User: The target is a minor tail protein, with this sequence: MGIPNATHKAASDAIAALGDWISVHTGAAGTTGANEATGGGYAREQTSWTSGSTGTNTGDEVEISVAAGTYVEGGIWSASSSGTFVGSEAFDDGDVEVSGSGASISVTPRIVA

The starting design is a 63-residue minibinder: LSKGDKLIIKSENGQLTLTFFIEDGQLKVKAENAKGKSSVVVVPSDDDDDDDDDILFYLVFTV

This is the structural model for those sequences.
Amino acid sequence: MGIPNATHKAASDAIAALGDWISVHTGAAGTTGANEATGGGYAREQTSWTSGSTGTNTGDEVEISVAAGTYVEGGIWSASSSGTFVGSEAFDDGDVEVSGSGASISVTPRIVA
Amino acid sequence: LSKGDKLIIKSENGQLTLTFFIEDGQLKVKAENAKGKSSVVVVPSDDDDDDDDDILFYLVFTV
């Protein structure tokens, strides 16, 4: 017995409804959104969720300005500043090392339920 | 899932919780973050008979 696609989609949609502002982090975000990037013109960027029929919400790629450093997780928040921390995960291909000024990280988020 | 029952699934890192439950004759899912901020979505269904295992969820960040 498999779980219906409509159930997977509803679960993904419920998570997506919590927030669409994408962050990057220099260490584990924990449950509070710790270690969020600073400097380099950093601000969270808003994605737009596209809800697939099989339980994947795919966010538009966003470009996040950052200072030089090593970035280890992406995160989701409810607002561009302050707000509530929704969740995070390590980047799927490992840490991102950024050098130089004027740099950015292009991030494509997904919610898989 | 019967009326009054809940299915609670937590992400491995403890950041998010999904709760499936029956309310007003409808299957619903609530997503909660660690601070208790929540959203609720109605699961469209021809049938209330759910399997209560094999639901895994996660976030992915591709750079």

How does it sit on the target?

Model: Every structure described here, and every gain, loss or tie, is computed rather than measured. The binder's last strand pairs with the target through backbone hydrogen bonds to target Val112, Arg110, Asp92 and Thr108. Along this stretch, binder Leu59, Phe61 and Val63 settle among largely nonpolar target residues, including Ile76, Phe91 and Ile111. Binder Leu18, Phe20, Val29, Ala31, Val41 and Val43 cover the target helix around Ala10 and Ile15, while binder Gln15 hydrogen-bonds to target Gly30 and Ser88.

User: What happens with Leu59→Asp + Val63→Gln in the binder?

Model: Predicted binding is much weaker. Leu59 rests against target Ile76, Gly87, Ser88 and Ile111, and Val63 against target Phe91, Val96 and Ile105. Both replacements only graze the target. Polar groups probably suit these greasy sites poorly, though the loss cannot be divided between the substitutions.

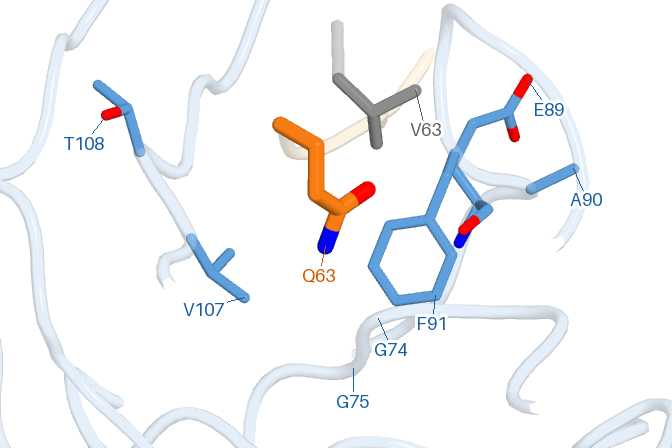
Val63→Gln near target Phe91 and Val107, with the old binder laid onto the new pose, the old side chain gray, the new one orange and target residues blue. Only one of the repeated predictions is pictured each time, with dashes for its possible hydrogen bonds; the discussion ignores those that don't recur across predictions.

User: And Ala31→Phe + Val60→Tyr?

Model: The calculation strongly disfavors this mutant. Ala31 fits against target Ala14 and Ile15, while Val60 lies against target Asp92 and Arg110. Large rings may crowd either site, but no reliable pose emerges, so their contacts are unknown.

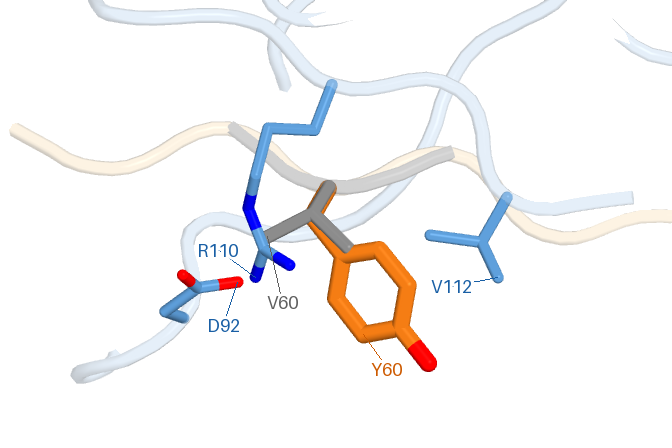
Val60→Tyr beside target Asp92, Arg110 and Val112.

User: How does Asn13→Gln + Thr62→Leu fare?

Model: It is predicted to bind far more weakly. Gln13 lacks the hydrogen bond that Asn13 makes to the backbone of target Ser88, and nearby binder Gln15 loses its hold on target Gly30, Phe85 and Gly87. Leu62 keeps the backbone bond to target Thr108 but gives up threonine's contacts with target Asp92. The disturbance around binder Gln15 may matter, but neither substitution is tested alone.

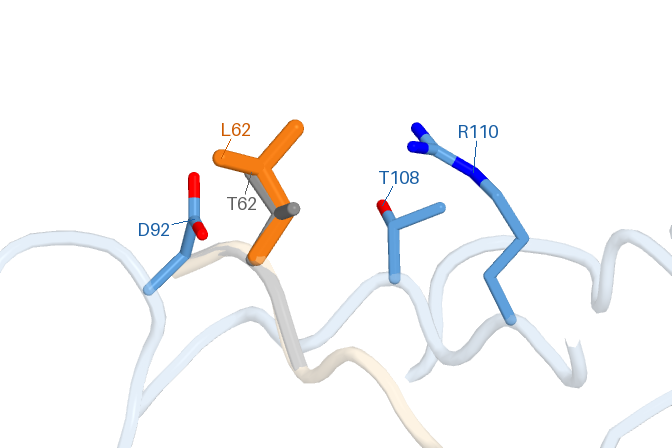
Thr62→Leu with target Asp92, Thr108 and Arg110.

User: What about Pro44→Tyr + Asp51→Leu?

Model: This pair is heavily disfavored by the calculation. Both are loop positions, with Pro44 touching target Ala6 and Asp51 touching target Met1. The mutant cannot be placed with confidence, so contacts offer no explanation.

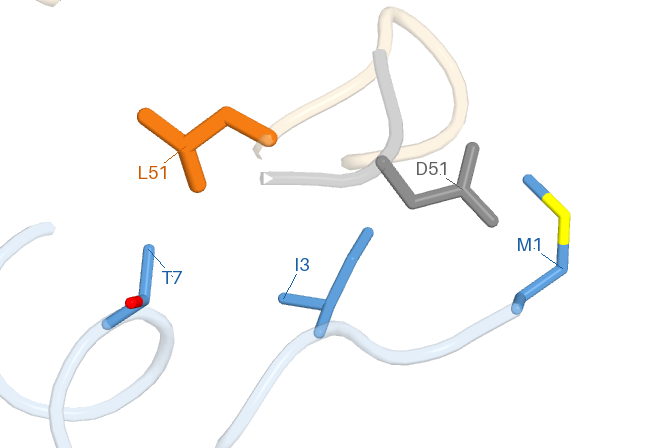
Asp51→Leu near target Met1, Ile3 and Thr7.

User: What does Leu56→Lys + Phe61→Ile do?

Model: It makes predicted binding much weaker. Binder position 56 hardly meets the target with either side chain. Ile61 retains the backbone bond to target Asp92 but loses the ring's contacts with target Gly75, Ile76, Ser88 and Val107. That suggests the smaller, branched side chain fits the pocket poorly, although the lysine could contribute.

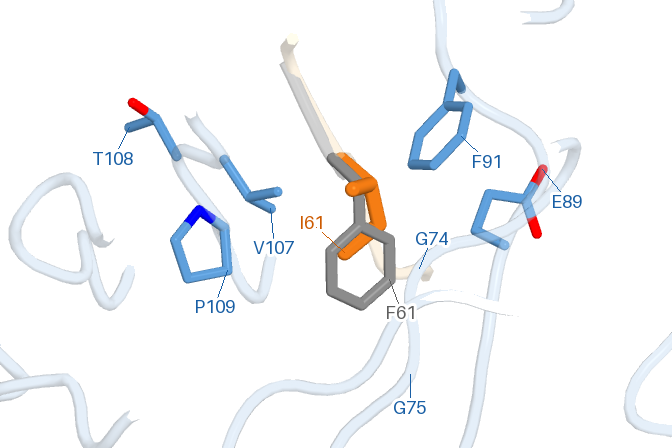
Phe61→Ile among target Gly74, Gly75, Phe91, Val107 and Pro109.

User: And Gln15→Tyr + Ile55→Val?

Model: Computed binding is far weaker. Gln15 hydrogen-bonds to target Gly30 and Ser88, and Ile55 leans on target Ile3. Tyrosine may be unable to reproduce the amide's bonds, but there is no dependable pose in which to check.

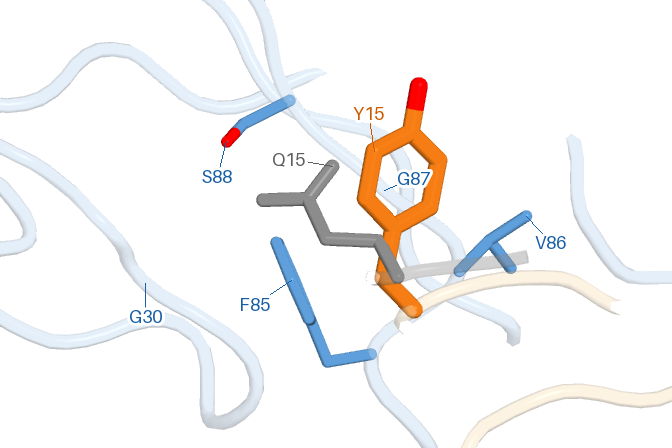
Gln15→Tyr beside target Gly30, Phe85 and Ser88.

User: What comes of Asn33→Ser + Asp54→Phe?

Model: Predicted binding is stronger, making this the best design so far, and both substitutions carry forward. Ser33 gives up asparagine's hydrogen bond to the backbone of target Phe85, and Phe54, like the aspartate, only brushes target Ile3. The gains appear elsewhere: binder Ala31 and Lys37 now reach target Leu18, and Lys37 also meets target Ser78. The binder may seat itself better, but the substituted residues' own contacts do not explain the result.

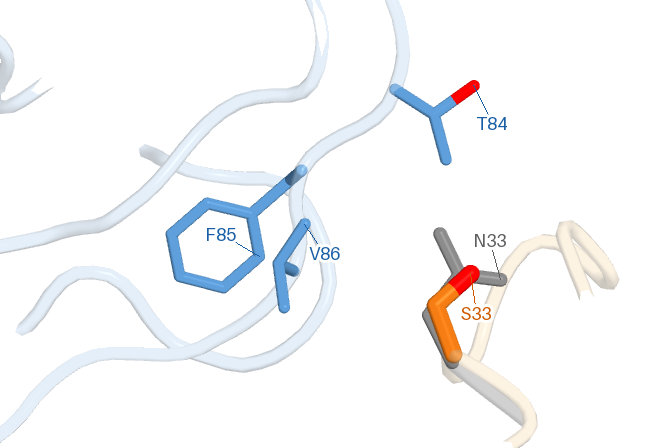
Asn33→Ser next to target Thr84, Phe85 and Val86.

User: On that design, what about Phe57→Ala + Leu59→Ala?

Model: The calculation disfavors it. Phe57 contacts target Ile15 and Ala113, and Leu59 fills the space by target Ile76 and Ile111. The alanines scarcely reach the target. They remain nonpolar, so the likely cost is less buried surface at one or both sites.

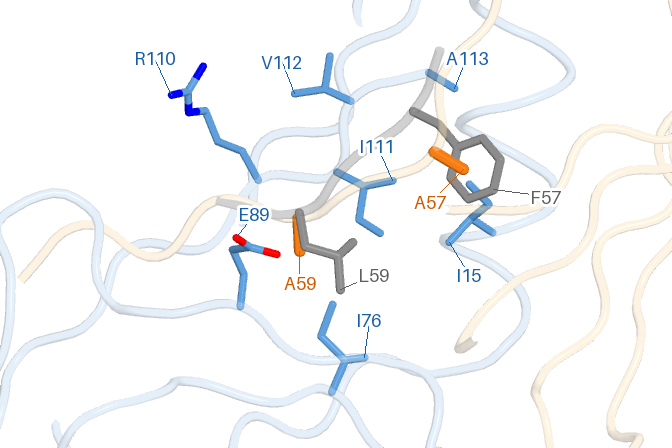
Phe57→Ala + Leu59→Ala with target Ile15, Ile76, Ile111 and Ala113.

User: How about Phe20→Pro + Asp47→Glu?

Model: Much weaker binding is predicted. Phe20 sits against target Thr7, whereas Asp47 only skims target Pro4. Proline lacks the backbone NH used in strand pairing and could disrupt the binder's second strand, but the mutant's pose is too uncertain to confirm that.

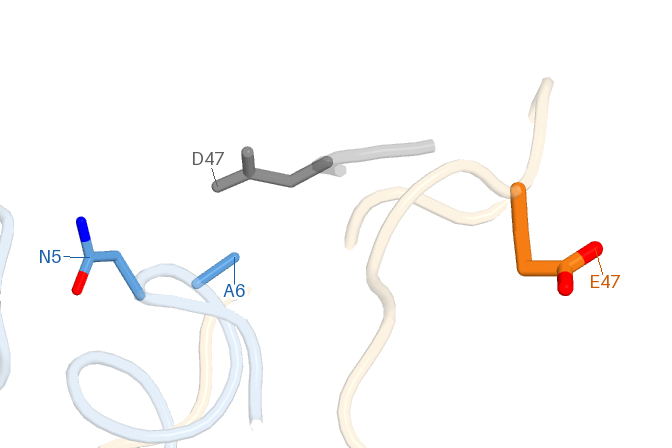
Asp47→Glu near target Asn5 and Ala6, with the mutant laid onto the earlier design's pose.

User: And Phe61→Thr + Thr62→Arg?

Model: This mutant is strongly disfavored by the calculation. Thr61 still touches target Phe91 and Val107 but leaves the rest of phenylalanine's pocket unfilled. Arg62 loses the backbone hydrogen bond to target Thr108. Poorer filling and looser strand pairing may both contribute.

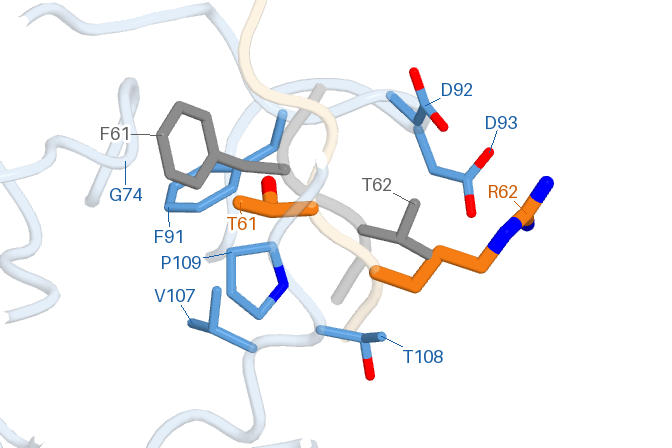
Phe61→Thr + Thr62→Arg among target Phe91, Asp92, Val107 and Thr108.

User: What is the result of Gln15→Thr + Phe61→Met?

Model: Predicted binding falls sharply. Thr15 touches target Thr31 but makes none of glutamine's hydrogen bonds to target Gly30 and Ser88. Met61 preserves most of the ring's contacts, missing target Ser88. The lost hydrogen bonds are a plausible cause, though a flexible methionine may also fill the pocket less well than a flat ring.

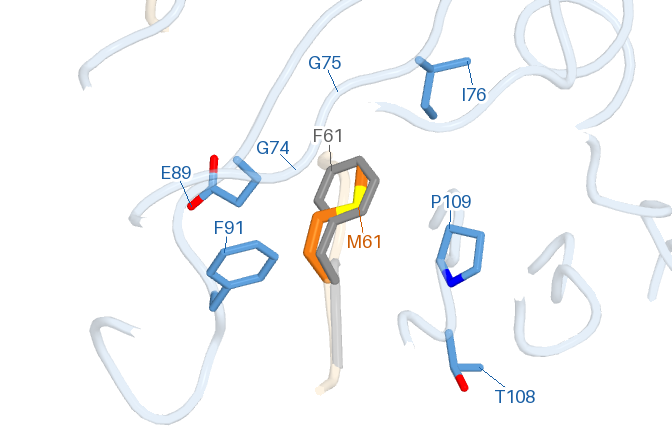
Phe61→Met among target Gly74, Ile76, Phe91 and Pro109.

User: What about Lys35→Gln + Ser45→Asp?

Model: The calculation favors this pair, and both substitutions join the best design so far. Lys35 rests on target Thr32, whereas Gln35 lies against target Thr84 and hydrogen-bonds to the backbone of target Phe85. Binder position 45 has no stable target contact before or after. An amide suits an exposed backbone, so the new bond is a reasonable explanation, but an indirect effect of Asp45 remains possible.

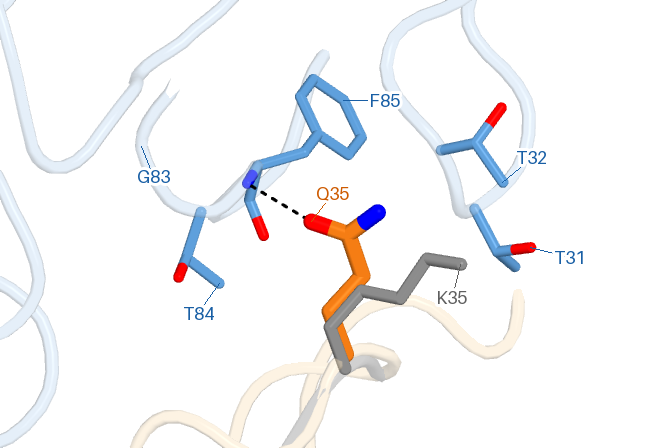
Lys35→Gln beside target Thr32, Thr84 and Phe85.

User: How does Val43→Ile + Phe57→His compare with that?

Model: Predicted binding is about the same, so neither is kept. Ile43 touches target Thr7 and Ala10 just as valine does. His57 loses phenylalanine's packing against target Ile15 and Ala113, but binder Leu16 and Tyr58 pick up contact with that isoleucine, which may compensate.

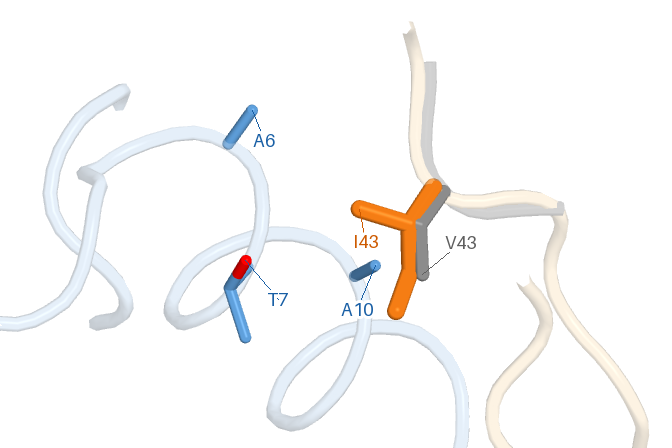
Val43→Ile against target Ala6, Thr7 and Ala10.

User: And Ile55→Tyr + Thr62→Lys?

Model: The calculation finds essentially no difference, and the best design so far stands. In that design, Ile55 reaches target Ile3, Thr7, His8 and Ala113, and tyrosine keeps all but Thr7. Lys62 preserves the backbone bond to target Thr108 and adds contact with target Asp92, yet the opposite charges bring no evident net benefit.

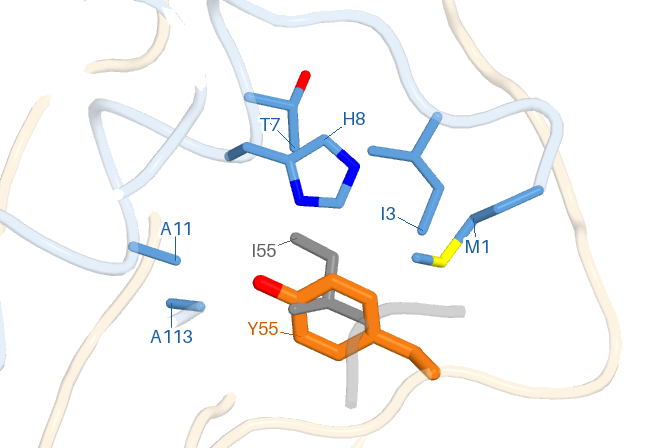
Ile55→Tyr near target Ile3, Thr7, His8 and Ala113.

User: What happens with Lys37→Leu + Thr62→Lys?

Model: Computed binding is roughly unchanged, and this mutant is not carried forward. Leu37 holds on to target Leu18 and Thr84 but loses target Ser78, suggesting that lysine's hydrocarbon stretch does much of its work there. Lys62 again keeps the bond to target Thr108. Binder Gln35 switches its hydrogen bond from the backbone of target Phe85 to that of target Thr31.

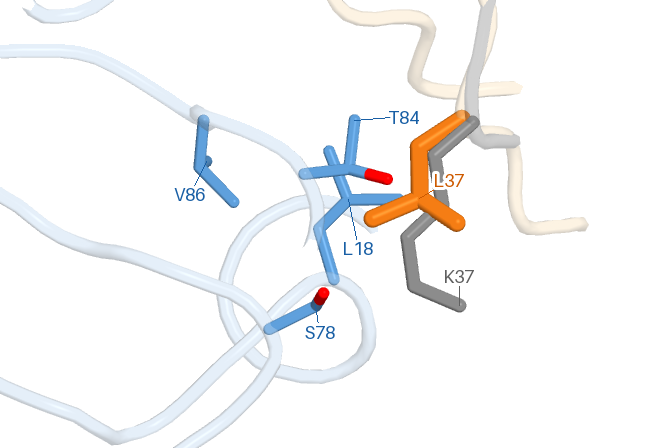
Lys37→Leu with target Leu18, Ser78 and Thr84.

User: And Gly14→Glu + Val43→Tyr?

Model: Predicted binding is far weaker. Binder position 14 only grazes target Thr31 either way, and Tyr43 keeps valine's contacts with target Thr7 and Ala10 while adding target Ala6. These contacts do not account for the loss. The loop may need glycine's flexibility, or tyrosine may be too bulky beside the helix.

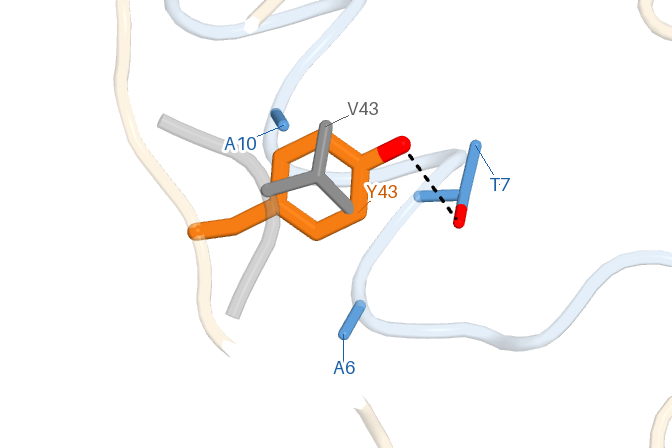
Val43→Tyr against target Ala6, Thr7 and Ala10.

User: Which design comes out best overall?

Model: The one carrying Asn33→Ser + Lys35→Gln + Ser45→Asp + Asp54→Phe. Its predicted binding is much stronger than the starting design's, and its interface is modelled with confidence.

Its sequence is: LSKGDKLIIKSENGQLTLTFFIEDGQLKVKAESAQGKSSVVVVPDDDDDDDDDFILFYLVFTV

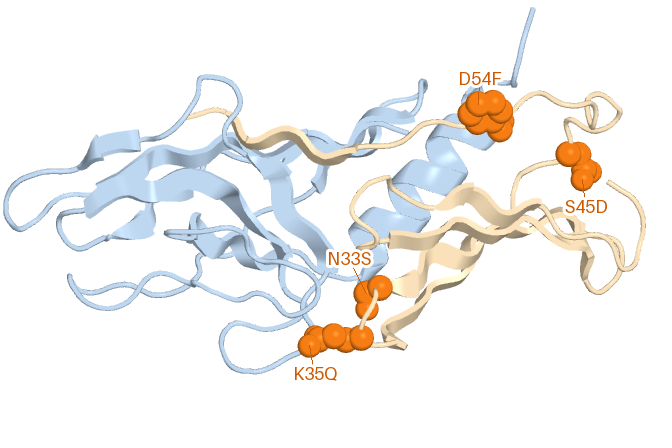
The whole final complex, with the target pale blue, the binder pale orange and the side chains that differ from the start as orange spheres.

User: So what does this target want from a binder?

Model: The predictions favor a strand that pairs with the target's backbone through binder positions 58 to 62, anchored by nonpolar side chains: leucine at 59 against target Ile76 and Ile111, phenylalanine at 61 in the pocket around target Phe91 and Pro109, and valine at 63 by target Val96 and Ile105. Over the target helix, they favor a nonpolar face with compact residues, such as binder Ala31 and valine or isoleucine at 43. They also favor glutamines at binder positions 15 and 35, whose amides can bond to the target backbone at Gly30, Ser88 and Phe85.

Binder positions 37, 55, 57 and 62 tolerate some variation, the last apparently as long as strand pairing survives. The disfavored mutants suggest avoiding polar or undersized replacements for the anchors, large rings at binder positions 31, 43 and 60, proline within a strand, and the loss of binder Gln15. Because the substitutions all come in pairs, each single-position preference remains an inference.